Substitutions in a helical minibinder against a phosphodiesterase 9A-like protein

The binder covered a surface formed by a strand, an adjacent helix and loop, and part of a long helix farther along the chain. The target was high affinity cGMP-specific 3',5'-cyclic phosphodiesterase 9A-like isoform X1 from Hemitrygon akajei, possibly a single domain of it. All structures and binding outcomes were predictions from modelled interfaces, not measurements.

Target sequence: MGSAPSAALPKVIHLELDGRIQKVIFSRLSSLSDVRDLLCAAAGLLRGGTLSLFDHKGSPVTIDPEMPANPKSSPYKVVVTSSGPSDREVLLQKFCTDVTVQLSRYLRVDEIESEIRNKLTVLERRVEVESGRRAEIAKCQGEIERLREELAKR

Starting binder, with 93 residues and two helices: GEARRRLRRALELALEGIEEWIKELSEQEERNKRLREESREMLREAEESGDEEVREALEEQIENIEKVLKKLEKAKKKVQKYREAIERALELL

Predicted complex (target, then binder):
Amino acid sequence: MGSAPSAALPKVIHLELDGRIQKVIFSRLSSLSDVRDLLCAAAGLLRGGTLSLFDHKGSPVTIDPEMPANPKSSPYKVVVTSSGPSDREVLLQKFCTDVTVQLSRYLRVDEIESEIRNKLTVLERRVEVESGRRAEIAKCQGEIERLREELAKR
Amino acid sequence: GEARRRLRRALELALEGIEEWIKELSEQEERNKRLREESREMLREAEESGDEEVREALEEQIENIEKVLKKLEKAKKKVQKYREAIERALELL
């Protein structure tokens, strides 16, 4: 598209990983972050910055939008420079695991609290029934007293 | 008492970390969705021009991006389950 020297022309990067050839395509107009994301996607990784690339001579290839295109016959060898998530992700995963342990301990308390709450609900209903009986007795006592007062006037 | 206040503080710190983690996963997801759309647009152009090598590379690239998006969705669901559990625990304290 456009003239031959256009920076927007796509370039194809050939990668070798685990005996397979993977392809990535971008242009010199792509951002560094996008180039890293595309390379990580081809390598099956979630985050950029964990890869190193080497040409067929074993020389490192700088990862950026201007990196040279290469033929399928001379793929860049992919070396994973970090085998896992970033240190931040590791700390967050450890923290979430630790919270899961503490939550499991809390859930045992929660199960006991739920049982207590259920028993309290049953007790509240018993108290309401008893209070209703007491209220009925009080009504009857008040009626009897009112009738006694009426008789006393006669 | 003191033990309940310490547990509440720890859960609040965990929730802050989880919120940041969800934000980071969502940002990765949005970048990959944009890259997928840009790759699809380039694929349409390659199909019109008949550039078979570029077409094949773009189809592979889109497939790889879609695999990353699936991994991100699974990660977000896992982290959101932790978020929900912590929020429930905070309501009980």

Substitutions always refer to the binder, and each candidate was built from and compared with the best design so far.

Candidate 1 carried Arg31Asn/Gln61Leu. In the first helix, Arg31 had formed a salt bridge with target Asp37. In the second, Gln61 had hydrogen-bonded to the backbone of target Ile25 and touched Ile25 and Leu38. With these substitutions, predicted binding weakened sharply, and no reliable pose emerged. Leucine cannot make that hydrogen bond and asparagine cannot make a salt bridge, so either loss may have mattered.

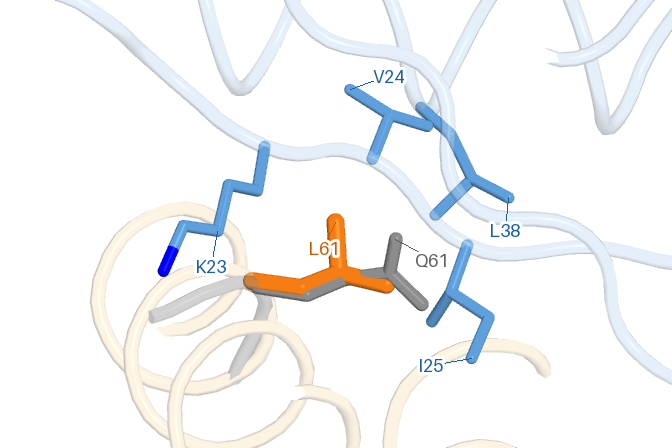
Gln61Leu, overlaid on the earlier pose near target Ile25 and Leu38, with the old side chain gray, the new one orange and target residues blue. In every panel, a dashed line is a polar contact in that particular model; the discussion ignores those that don't recur across predictions.

Candidate 2 carried Tyr82Phe/Leu93Met. Tyr82, in the second helix, had rested on target Cys96, while terminal Leu93 had no steady contact. This binder was essentially unchanged in predicted binding. Phe82 touched target Gln93 and Cys96, and Met93 stayed free, suggesting that the tyrosine hydroxyl was dispensable.

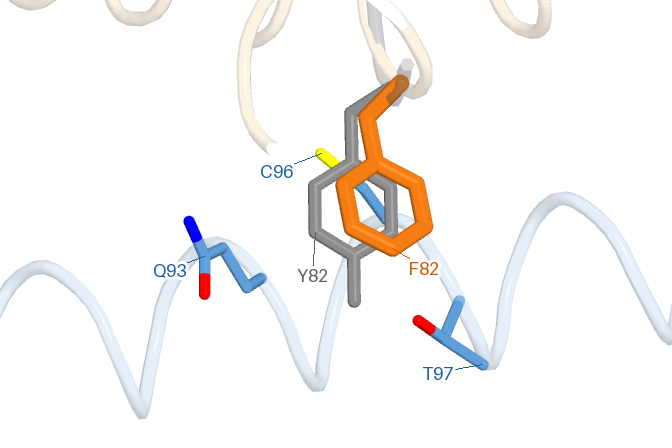
Tyr82Phe near target Gln93, Cys96 and Thr97, with the old binder overlaid on the new pose.

Candidate 3 carried Ala57Glu/Ala85Ser, both in the second helix. Ala57 had lain against target Lys23, and Ala85 had no lasting contact. The computed verdict was a large loss. Glu57 formed a salt bridge with Lys23 and touched target Ile25, while Ser85 made no contact. However, the pose shifted, and binder Glu60 and Asn64 lost their hydrogen bonds to the target strand. The longer side chain probably crowded this close approach.

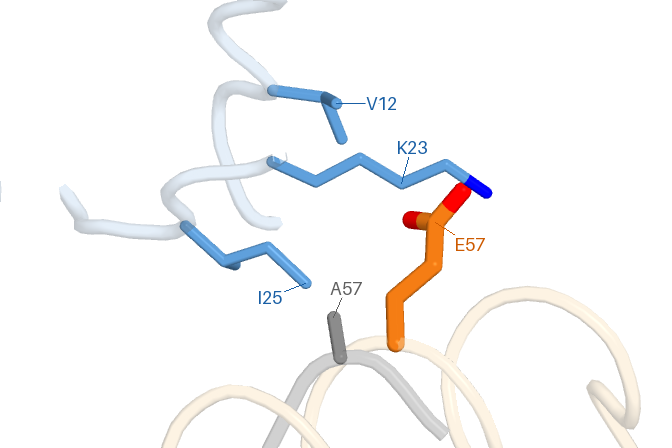
Ala57Glu beside target Val12, Lys23 and Ile25.

Candidate 4 carried Glu24Pro/Glu60Gln. Glu24, in the first helix, had paired with target Arg88. Glu60 had touched target Gln22 and Lys23 and bonded to the latter's backbone. With both replaced, binding was expected to stay about the same. Pro24 lost the salt bridge, while Gln60 kept its predecessor's contacts and added a hydrogen bond to Gln22. Neither negative charge appeared essential.

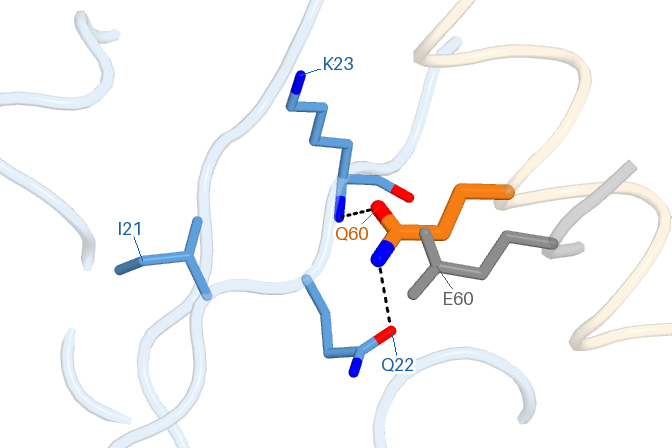
Glu60Gln beside target Ile21, Gln22 and Lys23.

Candidate 5 carried Ala57His/Leu58Val, at neighbors that had touched target Lys23 and Ile25, respectively. The resulting binder was severely impaired in predicted binding. His57 reached target Val12, Lys23 and Ile25, and Val58 still met Ile25. Yet binder Val54 left Ile25, and Glu60 traded its backbone hydrogen bond for a salt bridge with Lys23. Bulk at position 57 was again a plausible cause, although the smaller Val58 could have contributed.

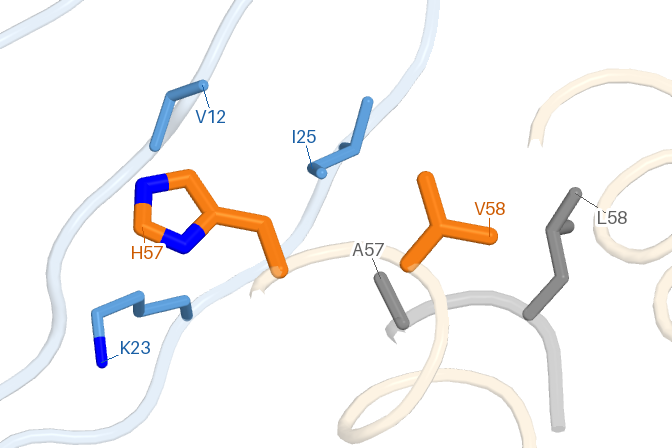
Ala57His/Leu58Val beside target Val12, Lys23 and Ile25.

Candidate 6 carried Glu24Asn/Val68Ala/Arg88His. Glu24 had paired with target Arg88, Val68 in the second helix had touched target Ala41, and the binder's own Arg88 had no steady partner. The modelled result was neutral. Ala68 still reached Ala41, while Asn24 and His88 made no steady contact. The salt bridge from position 24 again seemed expendable.

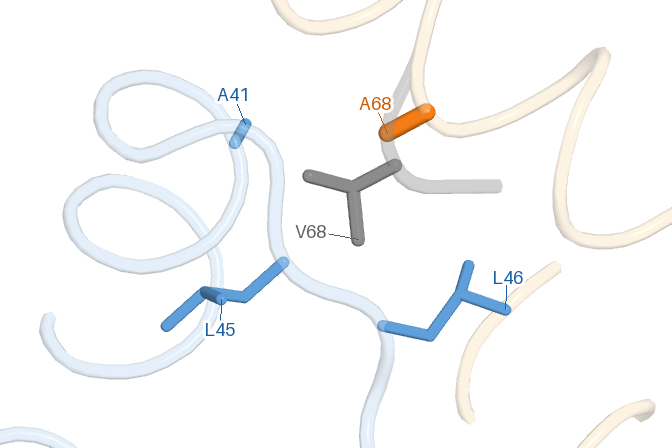
Val68Ala near target Ala41, Leu45 and Leu46.

Candidate 7 carried Ser26Asn/Arg31Tyr in the first helix. Ser26 had no regular contact, and Arg31 had paired with target Asp37. When both were introduced, predicted binding fell steeply. Asn26 remained free, and Tyr31 hydrogen-bonded to target Asp34 and touched Ser33, Asp37 and Arg47. Binder Val54 lost its contact with target Ile25, and Glu60 its bond to the Lys23 backbone. Accommodating the ring in this design may have disturbed the fit along the strand.

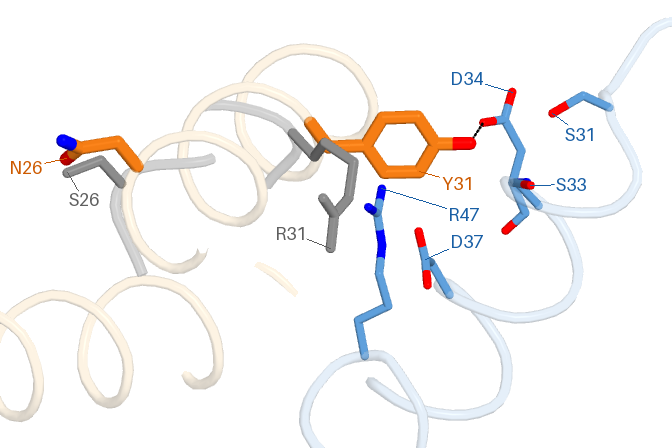
Ser26Asn/Arg31Tyr with target Ser33, Asp34, Asp37 and Arg47.

Candidate 8 carried Asn32Tyr/Lys71Glu. Asn32, in the first helix, had no steady contact. Lys71, in the second, had bonded to the backbone of target Gly44 and touched Leu46 in the same loop. This binder showed improved predicted binding and became the best design so far. Tyr32 lay against target Asp37 and bonded to its backbone, while Glu71 kept only the Leu46 contact. The pose shifted, with binder Leu11, Ala89 and Leu92 meeting target Val99, Leu103 and Leu107, respectively. The added nonpolar packing may have helped, as may an acid near target Arg47, but the substitutions were not separated.

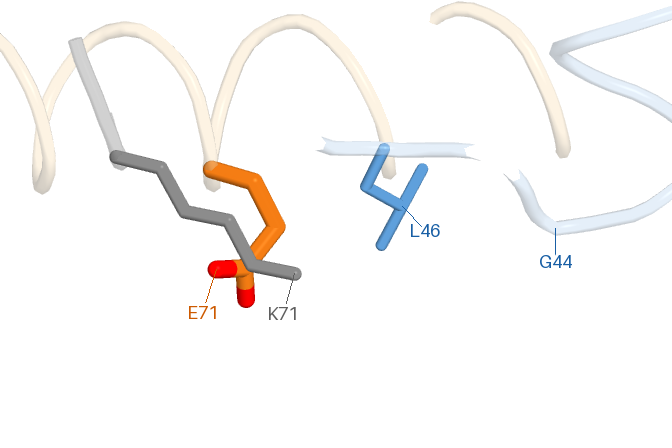
Lys71Glu beside target Gly44 and Leu46.

Candidate 9 carried Glu60Tyr/Val68Leu/Leu93Val. Glu60 had contacted target Gln22 and Lys23, Val68 had touched Ala41 and Leu46, and Leu93 now rested on Tyr106. The computation showed no clear change. Tyr60 kept only its packing against Lys23, Leu68 retained both partners, and Val93 grazed target Leu103. Binder Glu56 gained a salt bridge with Lys23, possibly offsetting the lost backbone hydrogen bond.

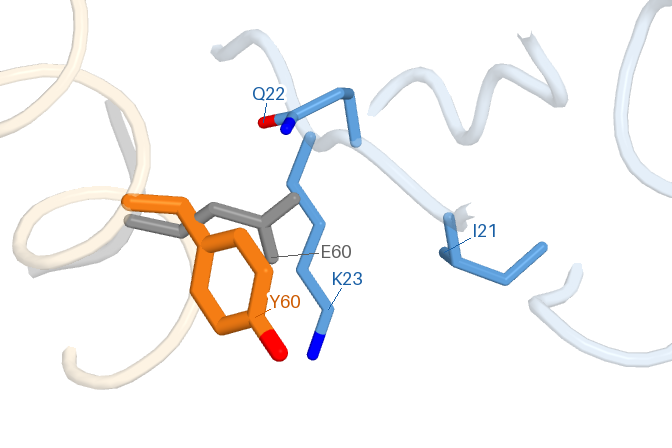
Glu60Tyr beside target Ile21, Gln22 and Lys23.

Candidate 10 carried Ala14Leu/Glu60Ala. Ala14, in the first helix, had touched target Phe95, and Glu60 had contacted Gln22 and the Lys23 backbone. With this pair, predicted binding stayed about level. Leu14 reached target Phe95 and Cys96, binder Leu11 lost target Val99, and Ala60 made no steady contact. Position 60 thus appeared tolerant, and its hydrogen bond unnecessary in this design.

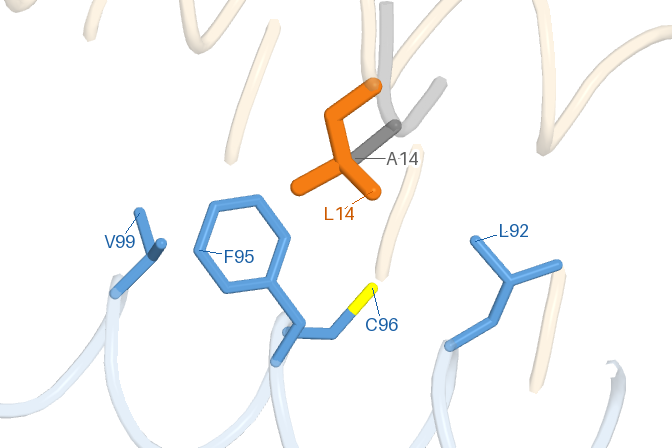
Ala14Leu near target Leu92, Phe95, Cys96 and Val99.

Candidate 11 carried Arg31Tyr/Tyr82Phe/Ile86Phe. Arg31 had paired with target Asp37, Tyr82 had touched Gln93 and Cys96, and Ile86 had only brushed Cys96. This binder was stronger in predicted binding and became the best design so far. Tyr31 hydrogen-bonded to target Asp34, Asp37 and the Ser33 backbone, although binder Tyr32 lost its backbone bond. Phe82 touched target Cys96 and Thr97, and Phe86 covered Cys96, Val99 and Thr100. Binder Leu7 and Trp21 also gained contacts on that helix. Fuller aromatic packing plausibly helped, but no substitution was isolated. Arg31Tyr had accompanied a large loss in candidate 7, so its effect may depend on its surroundings.

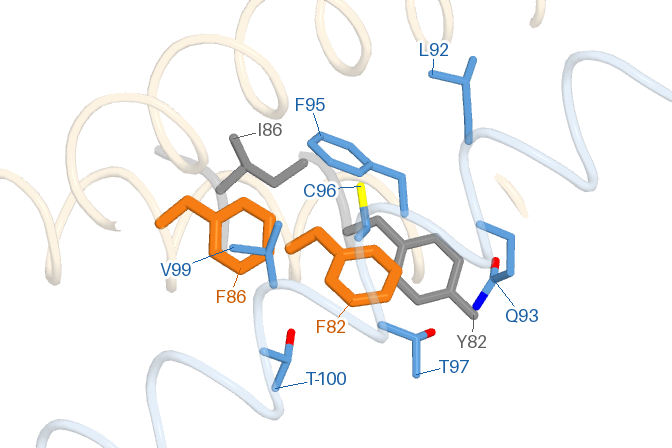
Tyr82Phe/Ile86Phe near target Gln93, Cys96, Thr97, Val99 and Thr100.

Candidate 12 carried Ala14Leu/Gln61Val. Ala14 had touched target Phe95, while Gln61 had bonded to the Ile25 backbone and touched Leu38. The predicted outcome was a large loss, and the binder could not be placed with confidence. Ala14Leu had been tolerated earlier, so suspicion fell on Val61, which, like leucine in candidate 1, lacked an amide to bond with the strand.

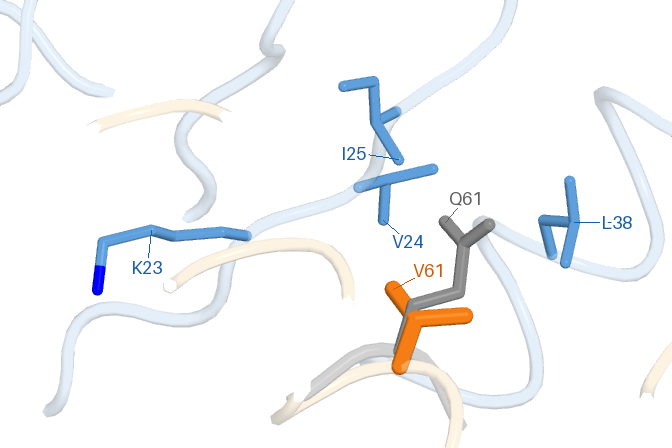
Gln61Val, overlaid on the earlier pose near target Lys23, Val24, Ile25 and Leu38.

Candidate 13 carried Glu60Gln/Glu71Arg/Ala85Leu. Glu60 had contacted target Gln22 and the Lys23 backbone, Glu71 had touched Leu46 and Arg47, and Ala85 had no steady partner. With these substitutions, binding was predicted to weaken. Gln60 added a bond to Gln22, and Leu85 skimmed target Thr100. Arg71 bonded to the target Gly44 backbone and kept Leu46 but left Arg47, which binder Tyr31 and Tyr32 now contacted. A positive charge near Arg47 may have been unfavorable.

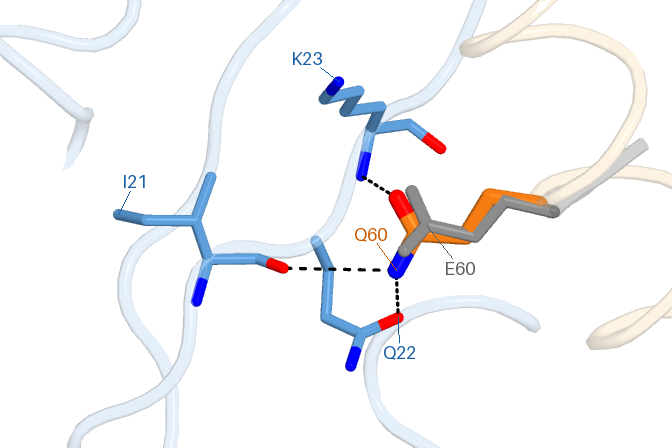
Glu60Gln beside target Ile21, Gln22 and Lys23.

Candidate 14 carried Val54Gln/Glu71Arg. Val54, in the second helix, had touched target Ile25, and Glu71 had lain against Leu46 and Arg47. This binder was impaired in predicted binding. Gln54 touched target Pro10 and Ile25, and Arg71 again bonded to Gly44. The pose shifted, and binder Leu11, Ile18 and Glu20 lost their contacts with target Val99, Cys96 and Arg88, respectively. Arg71 was the common suspect with candidate 13, though it was never tested alone.

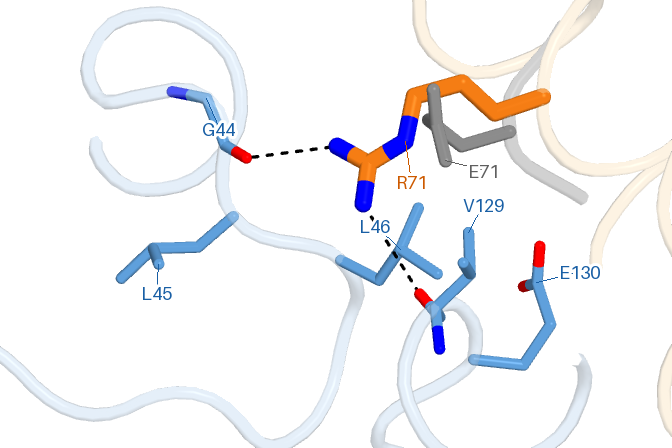
Glu71Arg near target Gly44, Leu45 and Leu46, with the old binder overlaid on the new pose.

Candidate 15 carried Ala57Pro/Glu60Leu/Lys67Tyr, all in the second helix. Ala57 had touched target Lys23, Glu60 had contacted Gln22 and the Lys23 backbone, and Lys67 had rested on Leu46. The computed verdict was a severe loss, with no dependable pose. Proline may have distorted the helix where it met the strand, but the other substitutions could not be excluded.

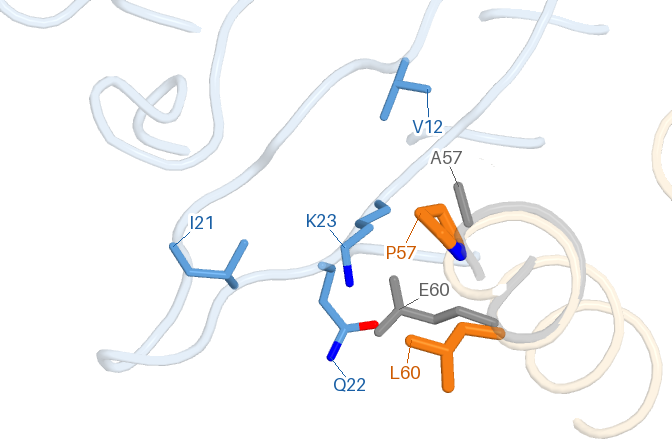
Ala57Pro/Glu60Leu, overlaid on the earlier pose near target Val12, Ile21, Gln22 and Lys23.

Candidate 11 was the best design overall. It carried Arg31Tyr/Asn32Tyr/Lys71Glu/Tyr82Phe/Ile86Phe, had a confidently modelled interface, and was predicted to bind better than the start.

Final sequence: GEARRRLRRALELALEGIEEWIKELSEQEEYYKRLREESREMLREAEESGDEEVREALEEQIENIEKVLKELEKAKKKVQKFREAFERALELL

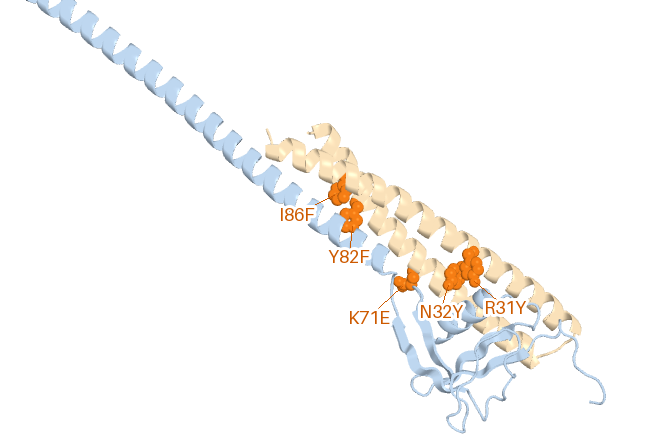
The final complex, with the target pale blue, the binder pale orange and side chains differing from the start as orange spheres.

Along the target strand, the predictions favored binder Gln61 bonding to the Ile25 backbone, a small Ala57 against Lys23, and nonpolar Val54 and Leu58 on Ile25. At target Asp34 and Asp37, they favored hydrogen bonding and packing from binder Tyr31 and Tyr32, though Tyr31 was favorable only in the later combination. Beside target Leu46 and Arg47, they preferred glutamate at binder position 71. On the long target helix, they favored Phe82 and Phe86 over Cys96 to Thr100, supported by binder Leu7, Leu11 and Trp21. Binder positions 24, 60, 68 and 93 tolerated several side chains. Since all substitutions came in groups, these preferences remained inferences. The predictions argued against nonpolar residues at 61, larger residues or proline at 57, and arginine at 71, even where a substitution added contacts.